The target is an ABM domain-containing protein from Bacillaceae, possibly one domain of a longer chain. Its binding site spans a helical surface, a neighboring strand and nearby loops.

Target sequence: MVVEHAMLIIKKELVEEFIKTINEAFPILSSSEGYLSHKLLRNKENPTQFILVVNWRNLEDHLDGFVGSAKFKKWDSILSRFYDSYPNVLHYTEVTYWV

Starting minibinder, 88 residues: SEEKRRELIRLIEEYIEALREAARKDPKLARELKQDIAKMERFKELVKRGDRRGAKRAYRAFLNILANRPIARDVKFEIADVGRELLL

Predicted structure:
């Protein structure tokens, strides 16, 4: 499992419309093979910043399967007008502790 | 195919030119775009050599740029399409 962490910085005047629009766009993301789940987080200190967290089966499903596909082109075409800067996207694996 | 390989090289060259122009127009992006240009030059080189494993790794690095960067959207999506067909 790989965790996508996308920092989204949204134009101040468009934040409320962004929230509505991205919620309507989530089916595009969730239809991608290897998508597992997502959550959208809003930064309390800087409320124009969001983090989209997406759990993927593996890295290839996100990059090769979604980003390299027509689904991502549609996703980007719907959402890009809201961005104050383009997303900062990183990939993580969970660190676990022995108990 | 050789036709797709030549097409991919041409698209990568077009994208590199767009990145250079964007770096000239917006100095605060220039540092980040210089790194993107270097990655795309390497991608082009690996495609030209026919190094399929190397080109596939570079294609995946390009997809990460596509997810992260603001520049030349149409050309980037064309690279994604041709690269998928050729390398995946």

All structures and binding effects here, however plausible, are computed rather than measured. Each candidate is compared with the baseline, the best design so far, and every substitution is in the binder.

Problem: Is the V75→L candidate expected to keep, gain or lose binding?

Solution: It is expected to keep it. Neither side chain makes steady contact with the target from this spot in helix 4, so the extra carbon probably adds little. The baseline stays.

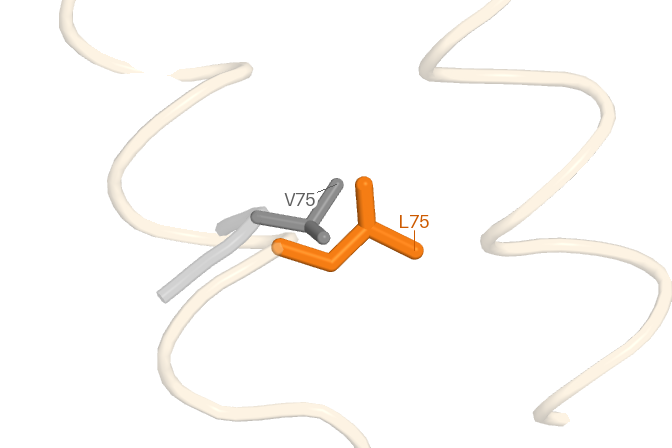
V75→L, with no target residue near enough to draw; close-ups show the old side chain in gray, the new in orange and target residues in blue. Each close-up shows one of several predicted models, with close polar atoms joined by dashes; a bond that most other predictions lack is treated as absent in the text.

Problem: Suppose A80→K were present. Would the predicted binding be poorer?

Solution: Yes, it is predicted to be poorer. The alanine, in helix 4, only grazes target G68, and with lysine the complex cannot be modelled confidently. There may be too little room for a long, charged side chain. A80 stays.

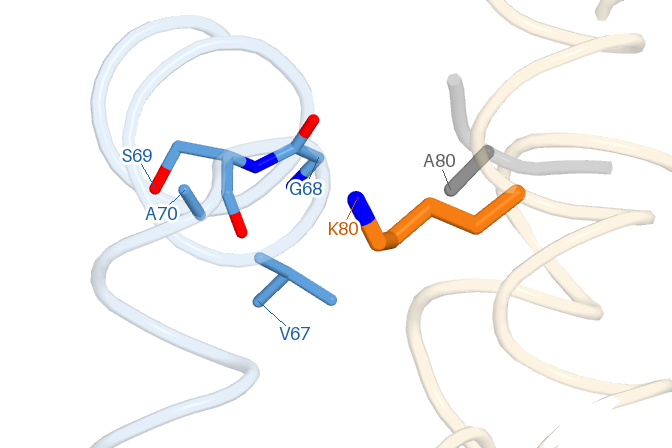
A80→K beside target V67, G68, S69 and A70.

Problem: Does A67→R strengthen or weaken the modelled complex?

Solution: It weakens the modelled complex. This helix 3 alanine rests against target V67, while arginine leaves the binding arrangement uncertain. A bulky charge plausibly suits that nonpolar surface poorly. The baseline is unchanged.

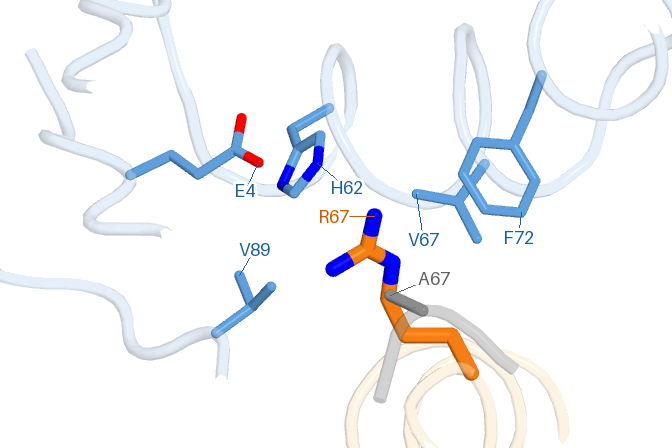
A67→R among target E4, H62, V67, F72 and V89.

Problem: What happens to predicted binding with L66→A?

Solution: The prediction is roughly unchanged. The helix 3 leucine packs against target V67 and F72, which alanine hardly reaches, and binder R60 shifts its packing from target L63 to D64. The leucine's contacts seem dispensable, but with no gain, L66 stays.

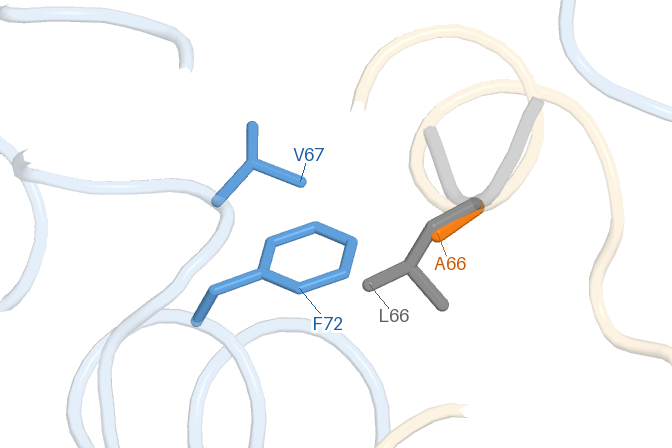
L66→A beside target V67 and F72.

Problem: Should we expect F77→V to keep, gain or lose binding?

Solution: A large loss is expected. From helix 4, the phenylalanine lies against target F72, K73 and D76, whereas valine yields no reliable placement. A short, branched side chain probably cannot cover the surface that the ring spans. F77 is retained.

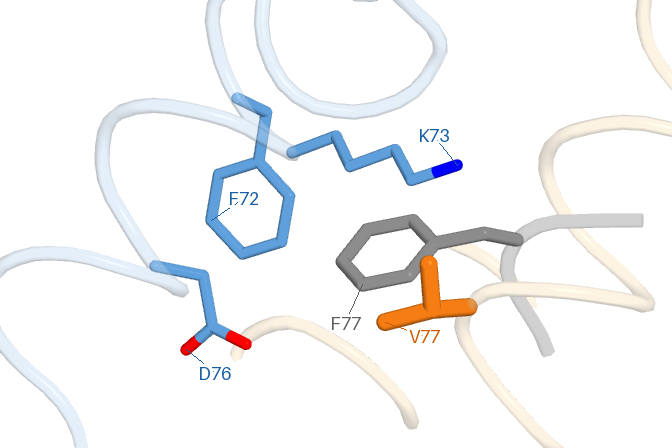
F77→V with target F72, K73 and D76.

Problem: Suppose A67→L + P70→I were present. Would this be a poorer binder in the model?

Solution: No, the model favors it. Leucine keeps alanine's contact with target V67 and also reaches F72 and V89, although binder L66 lets go of target V67. In the binder's loop, isoleucine packs against target Y86 as proline does. Fuller nonpolar packing may explain the gain, but neither substitution can take the credit alone. Both enter the baseline.

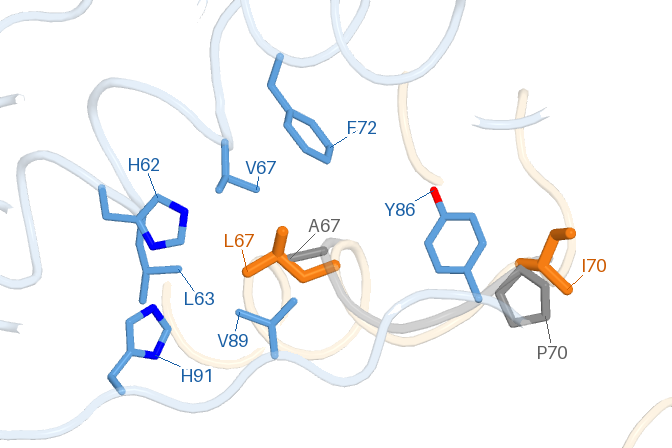
A67→L + P70→I with target residues including V67, F72, Y86 and V89.

Problem: Is A58→G computed to strengthen or weaken the complex?

Solution: It is computed to do neither. This helix 3 position has no lasting target contact before or after, and the helix apparently tolerates glycine's flexibility. A58 stays.

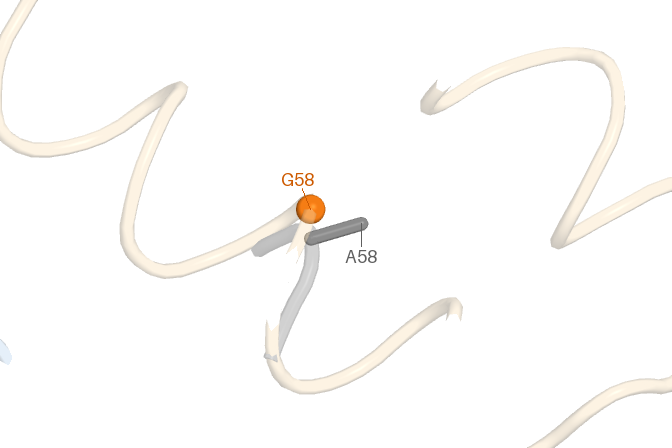
A58→G, with no target residue close enough to show.

Problem: What happens to predicted binding if we go with R84→P?

Solution: Predicted binding gets weaker. The arginine hydrogen-bonds to the backbone of target D64, while proline makes no steady contact. The lost bond may be responsible, as may proline's tendency to disrupt a helix, here helix 4. R84 remains.

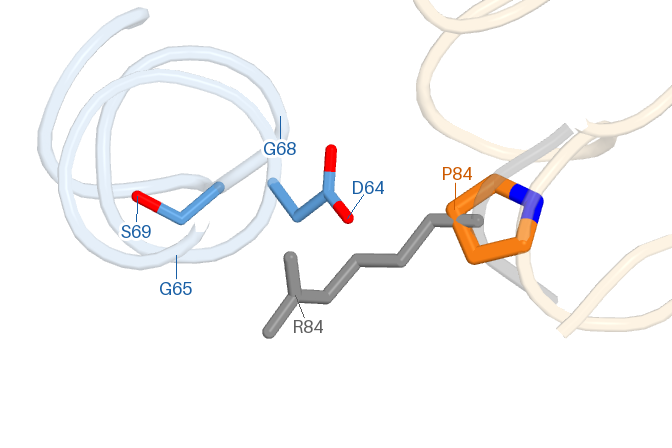
R84→P near target D64, G65, G68 and S69.

Problem: Is the R69→V + K76→F candidate expected to keep, gain or lose binding?

Solution: It is expected to lose binding. Loop position 69 only brushes target Y86 either way, and position 76 in helix 4 stays out of steady contact. Elsewhere, binder N68 loses its packing against target V89, while binder R60 gains packing against target D64. These shifts do not reveal which substitution is at fault, and neither is kept.

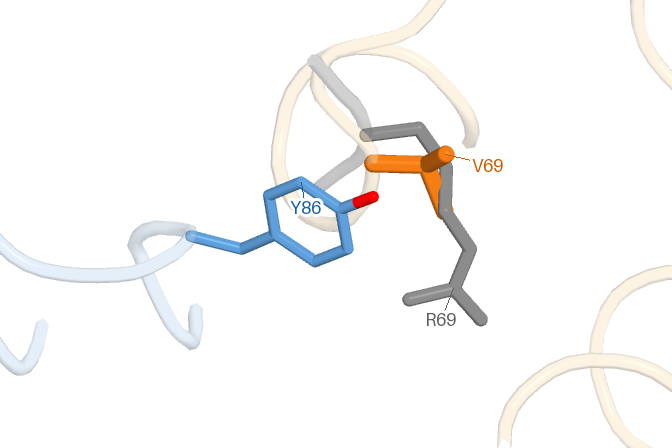
R69→V beside target Y86.

Problem: Suppose E85→K were present. Would the predicted binding suffer?

Solution: No, it is predicted to be about as good as before. Neither residue steadily touches the target from helix 4. Binder R60 gains a salt bridge to target E60, without evident benefit. The baseline stands.

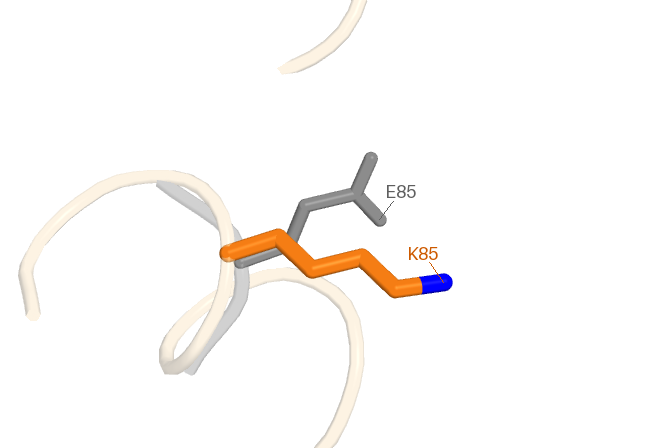
E85→K, with no target residue near enough to appear.

Problem: Does R49→E strengthen or weaken the modelled complex?

Solution: In the model, it does neither. This helix 2 position has no consistent target contact with either charge, which probably explains the indifference. R49 stays.

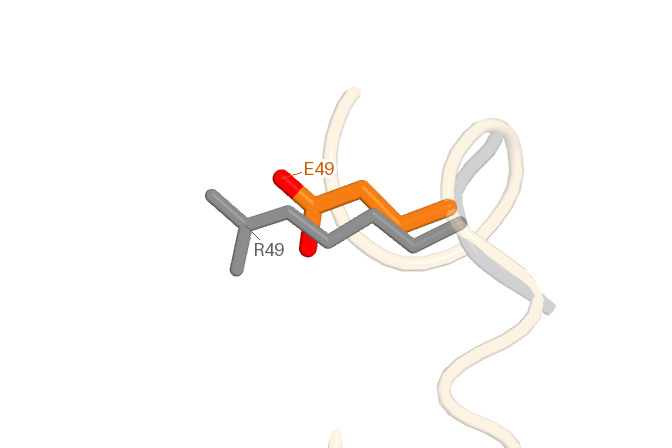
R49→E, with no target residue in drawing range.

Problem: What happens to computed binding with L63→Y?

Solution: Computed binding gets much weaker. The binder's helix 3 leucine nestles against target L63, V67 and G68. Tyrosine still touches target L63 but trades the other two for packing and a hydrogen bond with D64. Binder L66 slips from target F72 to V67, binder R60 leaves target L63, and binder R84 loses its backbone bond to target D64. The larger, more polar ring seems to unsettle its neighbors, so leucine stays.

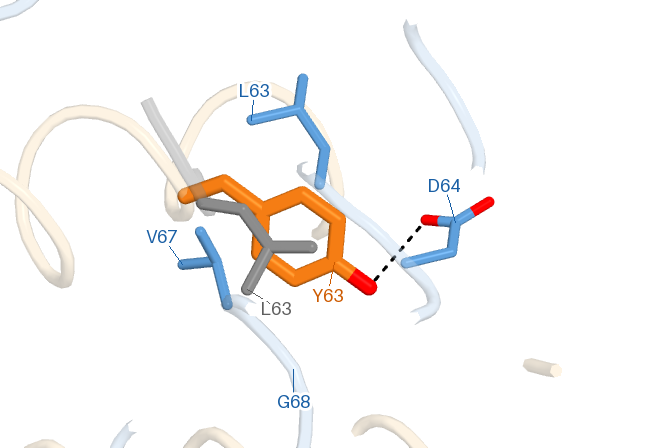
Binder L63→Y against target L63, D64, V67 and G68.

Problem: Would you expect N64→I to keep, gain or lose binding?

Solution: A gain is predicted. Both side chains pack against target L63 from helix 3, but nonpolar isoleucine is plausibly a better partner for leucine than a polar amide is. Binder R60 also moves its packing from target L63 to D64. I64 joins the baseline.

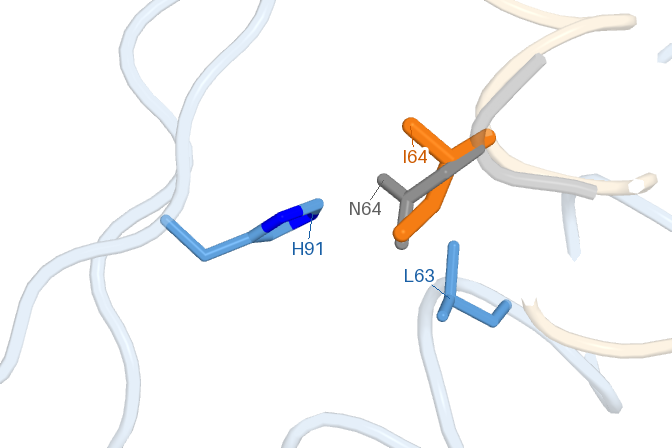
N64→I beside target L63 and H91.

Problem: Suppose L67→Q were present. Would the model make this a poorer binder?

Solution: Yes, modelled binding is poorer. Glutamine touches the same target residues, V67, F72 and V89, but probably pays for placing its amide in a greasy patch. Binder I70 also loses contact with target Y83 and P87. L67 is retained.

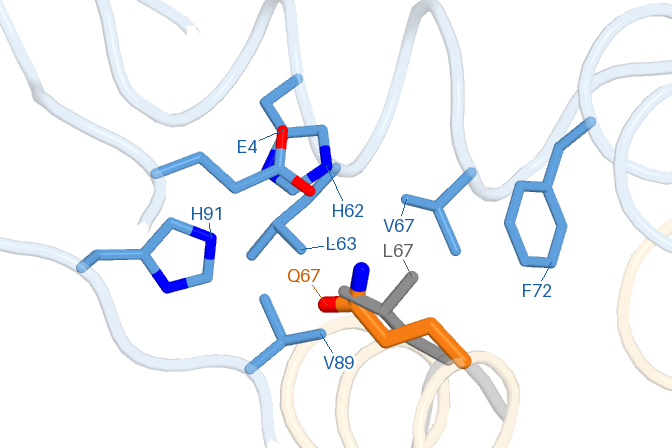
L67→Q among target residues including V67, F72 and V89.

Problem: Does I70→N strengthen or weaken the predicted complex?

Solution: It strengthens the predicted complex. The loop isoleucine touches target Y83, Y86 and P87, and asparagine keeps only Y86. Binder R69 and I71 stop packing against that tyrosine, while binder K76 gains a hydrogen bond to it. The new bond may outweigh the lost packing, though the contacts do not settle this. N70 enters the baseline.

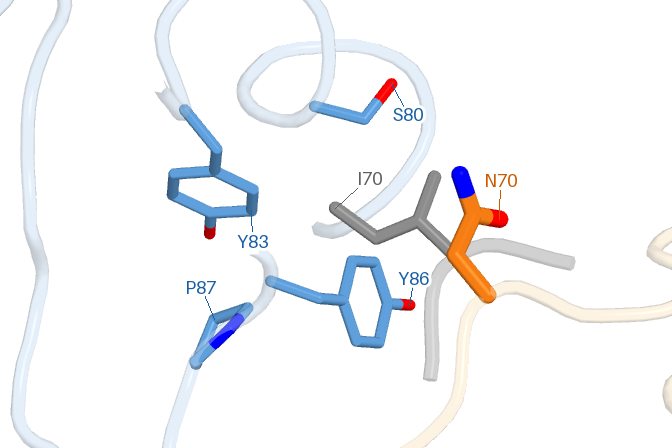
I70→N with target S80, Y83, Y86 and P87.

Problem: What happens to predicted binding if we go with N68→G?

Solution: Predicted binding falls sharply. At the end of helix 3, asparagine packs against target V89 and hydrogen-bonds to its backbone, whereas glycine merely skims target Y86 and P87. Binder K76 also loses its bond to target Y86, and binder R84 its contact with target S69. The asparagine appears to anchor the binder to the strand, and it stays.

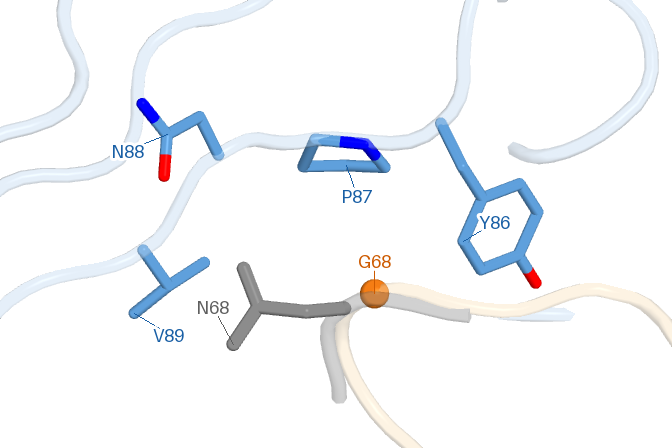
N68→G near target Y86, P87, N88 and V89.

The best design overall carries N64→I + A67→L + P70→N. Its interface is confidently modelled, and it is predicted to bind far better than the starting design.

Final sequence: SEEKRRELIRLIEEYIEALREAARKDPKLARELKQDIAKMERFKELVKRGDRRGAKRAYRAFLIILLNRNIARDVKFEIADVGRELLL

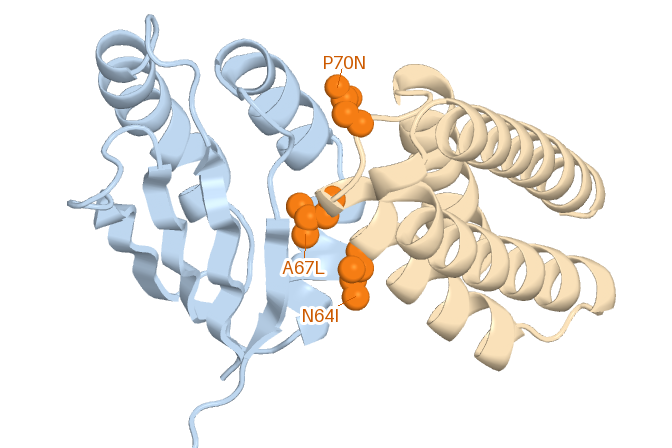
The final complex, with the target in pale blue, the binder in pale orange and side chains that differ from the start as orange spheres.

Against this target, the predictions favor aliphatic side chains at binder positions 63, 64 and 67, covering the patch formed by target L63, V67, F72 and V89. They also favor an aromatic ring at 77, against target F72, K73 and D76. Around this core, they favor polar residues: binder N68 and R84 bonding to the target backbone, and N70 beside target Y86, which binder K76 hydrogen-bonds. Binder R60 and R73 form salt bridges to target D64 and D76 respectively, though their importance is untested.

The predictions argue against arginine or glutamine at binder position 67, tyrosine at 63, lysine at 80, proline at 84, the pair R69→V + K76→F, and shrinking N68 or F77. Single substitutions away from the interface make little predicted difference.